User: A tryptophan sits in a loop, close to several acidic residues, on a DNA-binding protein of the MmcQ/YjbR family from Actinomycetes. I have an antibody Fv design for that site, numbered sequentially along each chain.

Target: MGRSCRAVLSVGWLSVSAMTLDDVIAHCLAKPGAEESYPWGDEELVCKVGGKAFAFIGLSAKTVGVKSGVDAEDAAEWRDRFPDDITVSAYIGRYGWNRVDLGGRVPEDDVRELLDRSYDAIVAKLPKSKRPVV

Starting design: VH: EVQLVQSGAEVKKPGESLKISCKGSGYDFTGHGIGWVRQMPGKGLEWMGIIYTLANRTRYSPSFQGQVTISADKSITTAYLQWSSLKASDTAMYYCARSNKDQRNAFKYWGQGTLVTVSS VL: DIVMTQTPLSSPVTLGQPASISCRSSQSLFDDDVGNPLSWLQQRPGQPPRLLIYKASDLASGVPDRFSGSGAGTDFTLKISRVEAEDVGVYYCMQNYNSVYTFGGGTKVEIK

Here is the predicted structure of the unmutated complex.
Amino acid sequence: MGRSCRAVLSVGWLSVSAMTLDDVIAHCLAKPGAEESYPWGDEELVCKVGGKAFAFIGLSAKTVGVKSGVDAEDAAEWRDRFPDDITVSAYIGRYGWNRVDLGGRVPEDDVRELLDRSYDAIVAKLPKSKRPVV
Amino acid sequence: EVQLVQSGAEVKKPGESLKISCKGSGYDFTGHGIGWVRQMPGKGLEWMGIIYTLANRTRYSPSFQGQVTISADKSITTAYLQWSSLKASDTAMYYCARSNKDQRNAFKYWGQGTLVTVSS
Amino acid sequence: DIVMTQTPLSSPVTLGQPASISCRSSQSLFDDDVGNPLSWLQQRPGQPPRLLIYKASDLASGVPDRFSGSGAGTDFTLKISRVEAEDVGVYYCMQNYNSVYTFGGGTKVEIK
């Protein structure tokens, strides 16, 4: 048996790390049909699919806005889990959008899940003709 | 006062490399993008690409993707346009222009232009 | 790859008369966030381009109010209410939908 407990603890500790701004950008832009845009200058990168935003990446603030639920109440589950690092998005929060602080303590796997869910939610609402070919 | 000052005119031969510059002053260099525009003799304006200096991200026109390199050095508030191997068809006036976020990224400010002549 | 088509190619105008320049995009430029990202530029002989109009209809600072822009979606117009000698030059429309820029082919305004 020996030393397996030490390895497990080391792996568990090492898996808790924040996703970097560059990792978020790469993850978003790797999505099928993802388009890069800068509608308000170079402080915010907006990732779109079928002409609709699925991520608002704050390049200076190091944040990402994502659709986290169908409405504000549904999205609140994520804010309850990470109250210091996930907040309501301005103007669109009632439509289930949250803002994630990338310099905080939200694990990389949870940030990836939020990005994936946001992309999928936006694609699901696109007209069939505007959906990316998988 | 916002200014974009470009490097001087160039006379080159086909196959030579070239790097021209656009120095910005009078504003926060990282707050705005710098675009490059080509104008061939007697022709219209063509957008080549833009660098967003805060994120250090570059967008190219499809016609110029792989043909030139756009870069910036934030420490000296300077953007660059570079060719690894010039062609005679690169003979043109080259302008830099700053996107202006208050005006929906229209090009409010323009450099004076850099004339590049490529001939054998 | 939005194509911008300008008409006319040349507009000879009598001093004091109006001029009108049309620009048509190959797809709608309307964006939910920024509106219509359509600009008009003037290039006088031997000079860099100069911004006249942005956001389809907003006058840039220092531009005389005889210049006006209108339109939305795919069809845009620049008007000069009374052409003056200093208005000689080439006029370009420019779009920047989704942070990709393209220019129209230009319209030469000259005094006849």
């Amino acid at each position: 048996m020996g030393r397996s407990c030490r390895a497990v603890l080391s792996v568990g500790w090492l898996s808790v790390s924040a996703m970097t701004l560059d990792d978020v950008i790469a993850h978003c832009l790797a999505k099928p049909g993802a388009e890069e845009s800068y509608p308000w200058g170079d402080e915010e990168l907006v990732c779109k699919v079928g002409g609709k935003a699925f991520a608002f990446i704050g390049l200076s603030a190091k944040t990402v806005g994502v659709k986290s639920g169908v409405d504000a109440e549904d999205a609140a589950e994520w804010r309850d889990r990470f109250p210091d690092d996930i907040t309501v998005s301005a103007y669109i929060g009632r439509y289930g959008w949250n803002r994630v602080d990338l310099g905080g303590r939200v694990p990389e796997d949870d940030v990836r899940e939020l990005l994936d869910r946001s992309y999928d939610a936006i694609v699901a609402k696109l007209p069939k003709s505007k959906r990316p070919v998988v | 006062e916002v200014q974009l000052v470009q490097s001087g005119a160039e006379v080159k031969k086909p196959g030579e490399s070239l790097k021209i510059s656009c120095k910005g002053s009078g504003y926060d260099f990282t707050g705005h993008g710098i675009g490059w525009v080509r104008q061939m003799p007697g022709k219209g304006l063509e957008w080549m690409g833009i660098i967003y200096t805060l994120a250090n991200r570059t967008r190219y026109s499809p016609s110029f993707q792989g043909q030139v390199t756009i870069s910036a050095d934030k420490s000296i508030t300077t953007a660059y346009l570079q060719w690894s191997s010039l062609k005679a068809s690169d003979t043109a006036m080259y302008y830099c222009a700053r996107s202006n976020k208050d005006q929906r990224n229209a090009f409010k400010y323009w450099g004076q232009g850099t004339l590049v002549t490529v001939s054998s | 790859d939005i194509v911008m088509t300008q008409t006319p190619l040349s507009s000879p105008v009598t001093l004091g008369q109006p001029a009108s320049i049309s620009c048509r995009s190959s797809q709608s430029l309307f964006d939910d966030d920024v509106g219509n990202p359509l600009s008009w530029l003037q290039q006088r002989p031997g000079q860099p381009p100069r911004l006249l109009i942005y956001k389809a209809s907003d006058l840039a600072s220092g531009v005389p109010d005889r210049f006006s822009g209108s339109g939305a979606g795919t069809d845009f117009t620049l008007k000069i209410s009374r052409v003056e000698a200093e208005d000689v030059g080439v006029y370009y429309c420019m779009q920047n939908y989704n942070s990709v820029y393209t220019f129209g082919g230009g319209t030469k305004v000259e005094i006849k």

Advisor: Every structure and outcome here is computed, and none has been measured. The heavy chain meets target E36, Y38, D42, E43 and L59, while the light chain covers P39, W40, K48 and K52. Each step is compared with the baseline, the best design so far.

User: Would heavy-chain Y52W+R57I strengthen the grip? Y52 rests against target Y38 and D42, while R57 forms a salt bridge with E36 and a hydrogen bond with Y38.

Advisor: No, the predicted grip is far weaker. No reliable binding pose emerges, so the new contacts are unknown. Tryptophan may crowd the site, and isoleucine cannot form the salt bridge, but their effects are not separated.

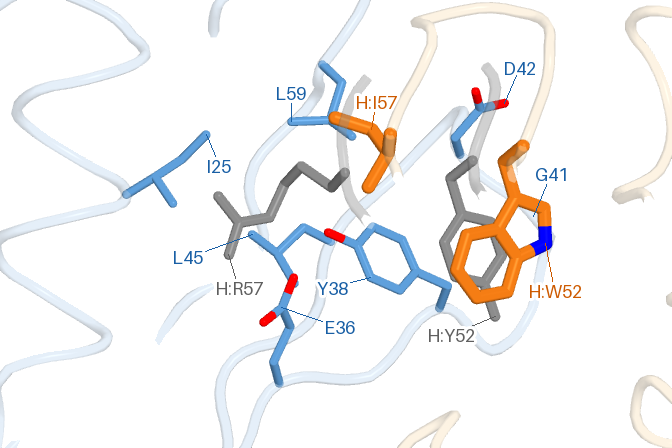
Heavy-chain Y52W+R57I near target E36, Y38 and D42, with old side chains gray, new ones orange and target residues blue. These views use one predicted model apiece and draw its polar contacts as dashes; the discussion ignores those that don't recur across predictions.

User: Which way does affinity move with heavy-chain N105D plus light-chain D32L+N98Q? N105 hydrogen-bonds to the backbone of target Y38 and G41, D32 pairs with target K52, and N98 bonds to target E35.

Advisor: Sharply downward, in the prediction, and the antibody finds no convincing placement. Removing a salt bridge, bringing negative charge beside an acidic loop and lengthening an amide could each contribute.

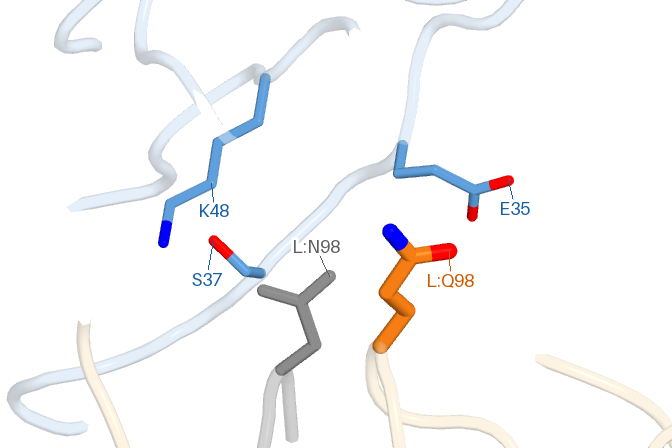
Light-chain N98Q with target E35, S37 and K48.

User: Would heavy-chain Y52F+K101H+N105V hurt how the binder sticks? Besides those Y52 and N105 contacts, this involves K101's salt bridge to target E43.

Advisor: Yes, it is predicted to hurt badly. The complex is too uncertain to inspect. Each substitution gives up a polar group or a dependable charge, which may matter against this polar loop.

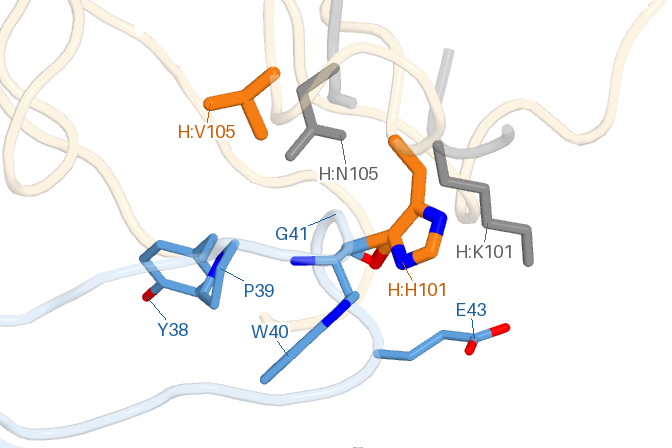
Heavy-chain K101H+N105V with target Y38, W40, G41 and E43.

User: Is the effect of heavy-chain G31K+G33S positive, negative or null? Both glycines only graze target D42.

Advisor: Positive for predicted affinity, so the pair enters the baseline. K31 lies against target E43, and S33 makes a backbone hydrogen bond with D42. A positive charge and a small polar residue plausibly suit these acids, though neither can take sole credit.

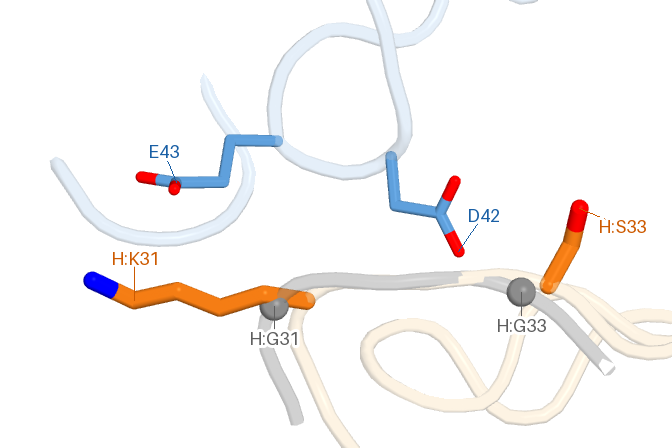
Heavy-chain G31K+G33S with target D42 and E43.

User: Would light-chain D33L tighten the grip? The aspartate touches target W40 and forms a salt bridge with K48.

Advisor: Yes, modelled binding strengthens, and the substitution is kept. Leucine contacts target W40 and F56. Elsewhere, light-chain N98 gains a hydrogen bond to target K48, and heavy-chain R59 loses its packing against E36. A hydrophobic side chain beside these aromatic rings seems worth more than the lost charge pair.

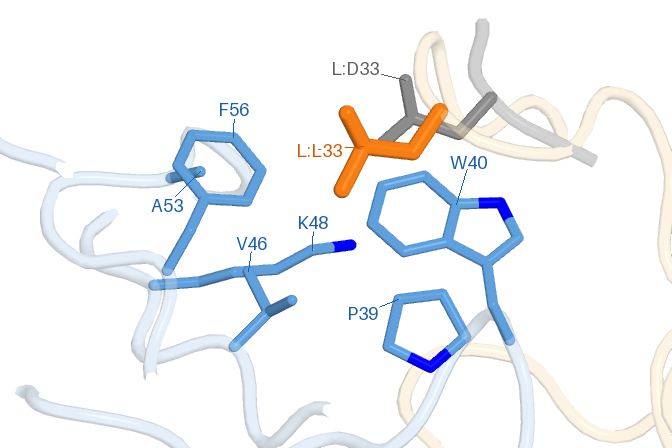
Light-chain D33L with target W40, K48 and F56.

User: Where does affinity go with heavy-chain S99R+R104G+F107L? All three sit in CDR-H3, without lasting target contact.

Advisor: Upward, by the prediction, and all three join the baseline. R99 forms a salt bridge with target D42 and hydrogen-bonds to the backbone of Y38 and G41, while G104 and L107 stay out of contact. Heavy-chain S33 gains a bond to target D42, and A55 settles against Y38 and L59. However, heavy-chain Y52 and T53 lose contacts with D42, and K31 loses a salt bridge to E43. Arginine reaching the acidic loop is the likeliest explanation, but this step does not isolate it.

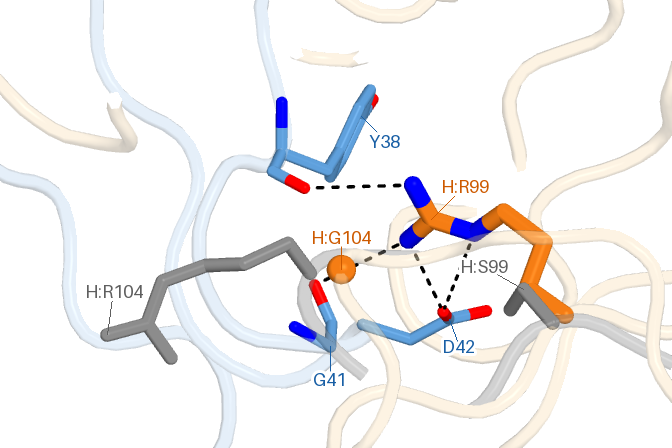
Heavy-chain S99R+R104G with target Y38, G41 and D42.

User: Would light-chain F30Y+S99H harm binding? F30 has no stable target contact, and this chain's S99 hydrogen-bonds to the backbone of target Y38.

Advisor: Yes, a large loss is expected. Y30 stays off the target, and H99 merely brushes E36, without serine's bond. Heavy-chain R99 also loses its bond to target G41. Histidine may be too bulky here, although F30Y could contribute.

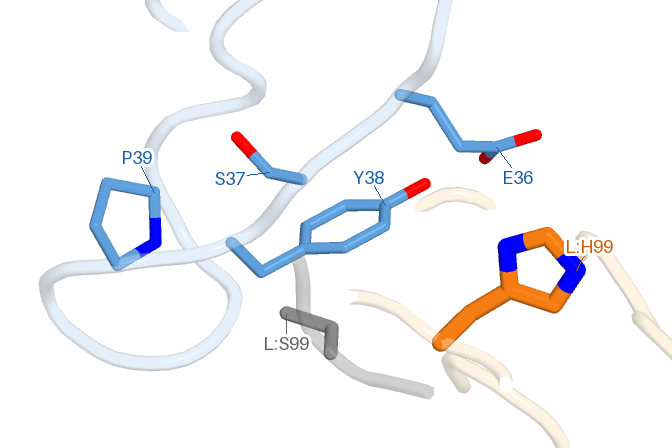
Light-chain S99H with target E36, S37, Y38 and P39.

User: Is light-chain P37V+D58N+N98Q positive, negative or null? Only N98 steadily engages the target, bonding to E35 and K48 and resting against S37.

Advisor: Negative for computed affinity. Q98 keeps target K48 but loses E35 and S37, while V37 and N58 make no lasting contact. New contacts from light-chain D32 and L33 do not make up the difference. The longer amide may fit less well, though the other substitutions cloud that inference.

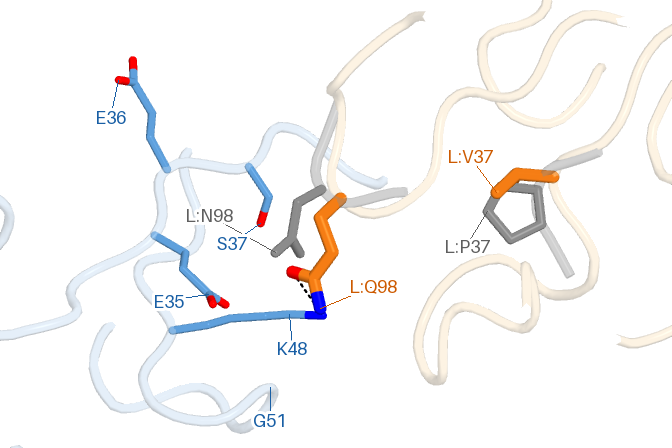
Light-chain P37V+N98Q with target E35, S37 and K48.

User: Would heavy-chain N56G plus light-chain L29V+S99H give a firmer hold? N56 and L29 have no regular target partner, and S99 has its bond to the Y38 backbone.

Advisor: No, the predicted hold is much weaker. H99 bonds to the backbone of target E36 instead, and G56 and V29 remain uninvolved. Some heavy-chain contacts with target D42 and E43 return, but heavy-chain R99 and N105 lose bonds to G41 and Y38, respectively. The antibody may sit less well along the loop's backbone.

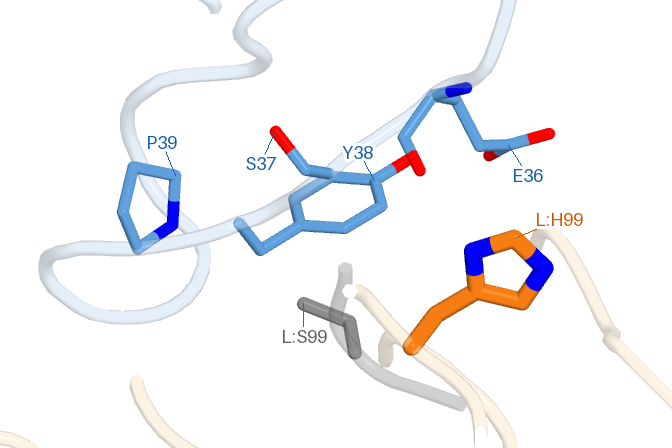
Light-chain S99H beside target residues E36 through P39.

User: Which direction does affinity take with light-chain S99H alone, replacing the serine bonded to target Y38?

Advisor: Steeply downward, as modelled. Histidine loses that bond and hardly reaches target E36. Heavy-chain A55 also leaves target L59, and light-chain N98 loses its bond to K48. This substitution is enough for a large loss, probably because the small hydroxyl fits where a ring cannot.

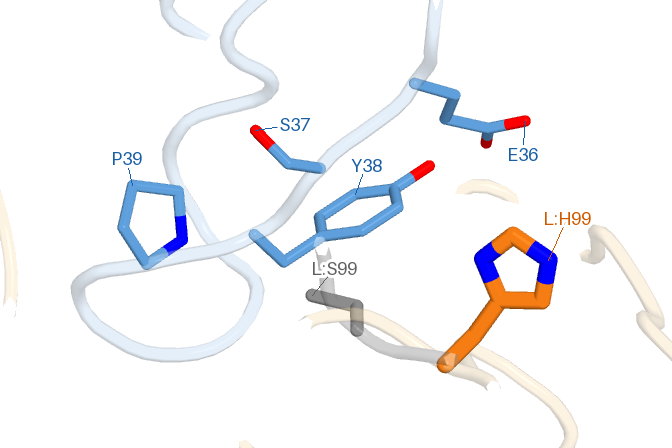
Light-chain S99H near target E36, S37, Y38 and P39.

User: Would light-chain Y97V+S99H hurt? Y97 lightly touches target K48 and G51, and S99 again starts out bonded to Y38.

Advisor: Yes, it is predicted to hurt, though the drop is more moderate. Neither new residue holds a target contact, and light-chain N98 loses its S37 contact and K48 bond. The contacts do not explain why the loss is milder than with S99H alone.

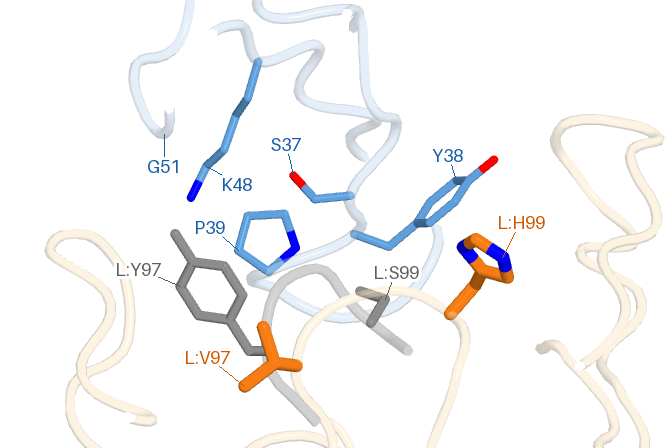
Light-chain Y97V+S99H with target Y38, K48 and G51.

User: Is heavy-chain N56G by itself positive, negative or null? This CDR-H2 asparagine makes no persistent contact with the target.

Advisor: Strongly negative, in the prediction. Glycine makes none either, but neighboring heavy-chain A55 comes away from target Y38 and L59, and R57 loses its packing against E36. Asparagine may support a loop shape that the more flexible glycine cannot maintain.

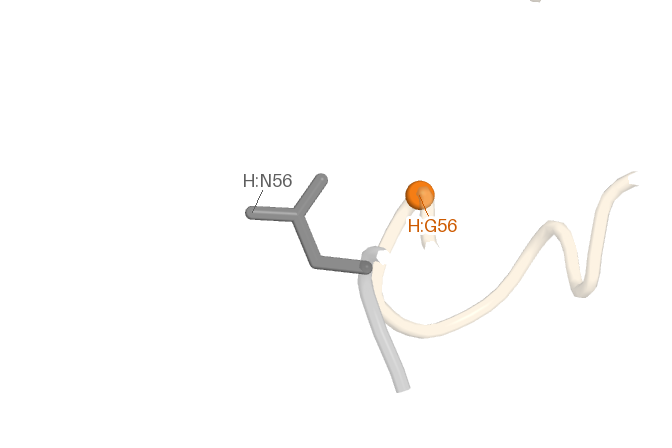
Heavy-chain N56G, with no target residue near enough to draw.

User: Would heavy-chain S33Y+L54G+R57Y strengthen the grip? S33 hydrogen-bonds to target D42, L54 lies against E43 and L59, and R57 touches L29 and pairs with E36.

Advisor: No, predicted binding weakens greatly, leaving no trustworthy pose. Crowding at target D42, lost leucine packing and a missing salt bridge are all plausible causes.

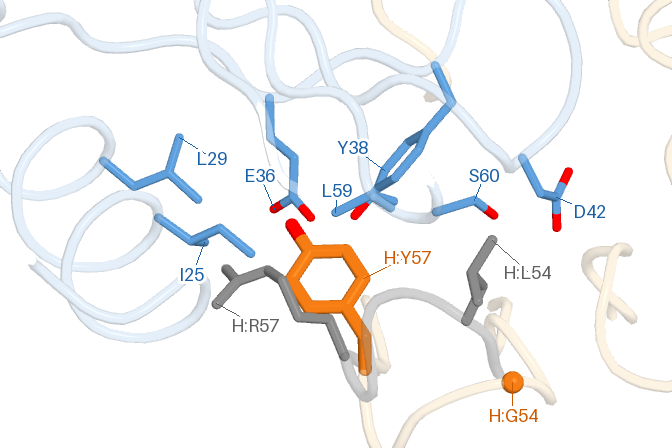
Heavy-chain L54G+R57Y, laid onto the baseline's pose, with target L29, E36, D42 and L59.

User: Which way does affinity move with heavy-chain T58I? The threonine has no consistent target contact.

Advisor: Nowhere much; predicted affinity stays about level, and the baseline keeps threonine. Isoleucine does not engage the target either, which probably explains the tolerance.

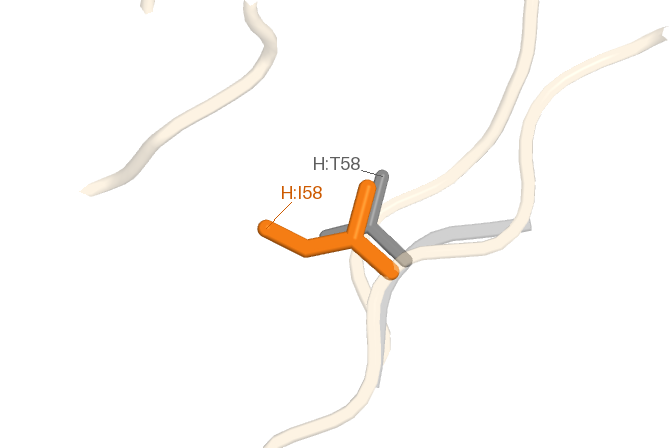
Heavy-chain T58I, with no target residue within drawing range.

User: Which design comes out best overall?

Advisor: The one carrying heavy-chain G31K+G33S+S99R+R104G+F107L and light-chain D33L. It is predicted to bind far better than the start, with a confidently modelled interface.

Final design: VH: EVQLVQSGAEVKKPGESLKISCKGSGYDFTKHSIGWVRQMPGKGLEWMGIIYTLANRTRYSPSFQGQVTISADKSITTAYLQWSSLKASDTAMYYCARRNKDQGNALKYWGQGTLVTVSS VL: DIVMTQTPLSSPVTLGQPASISCRSSQSLFDDLVGNPLSWLQQRPGQPPRLLIYKASDLASGVPDRFSGSGAGTDFTLKISRVEAEDVGVYYCMQNYNSVYTFGGGTKVEIK

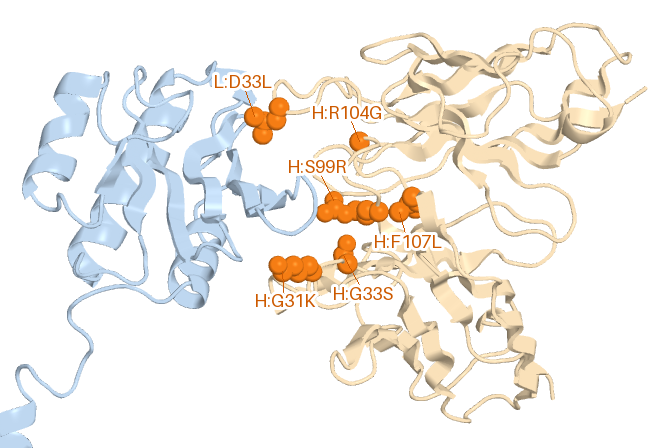
The whole final complex, with the target pale blue, the binder pale orange and side chains that differ from the start as orange spheres.

User: What does this target want from a binder?

Advisor: The predictions favor positive charges and hydrogen-bond donors along the target's stretch from E36 to E43. In the heavy chain, R57 and R59 pair with target E36, R99 and the small S33 engage D42, and R99 and N105 bond to the loop's backbone. Heavy-chain Y52, L54 and A55 supply packing around target Y38 and L59, while K101 lies along W40 and G41.

In the light chain, they favor hydrophobic L33 and V34 over target W40 and P39, acidic D31 and D32 opposite K48 and K52, and short polar side chains in CDR-L3: N98 for target E35 and K48, and S99 for the Y38 backbone.

The clearest things to avoid are histidine at light-chain 99 and glycine at heavy-chain 56, each predicted to be very costly alone. Combinations that replace several established contact residues also fare poorly, although the blame within them remains unresolved.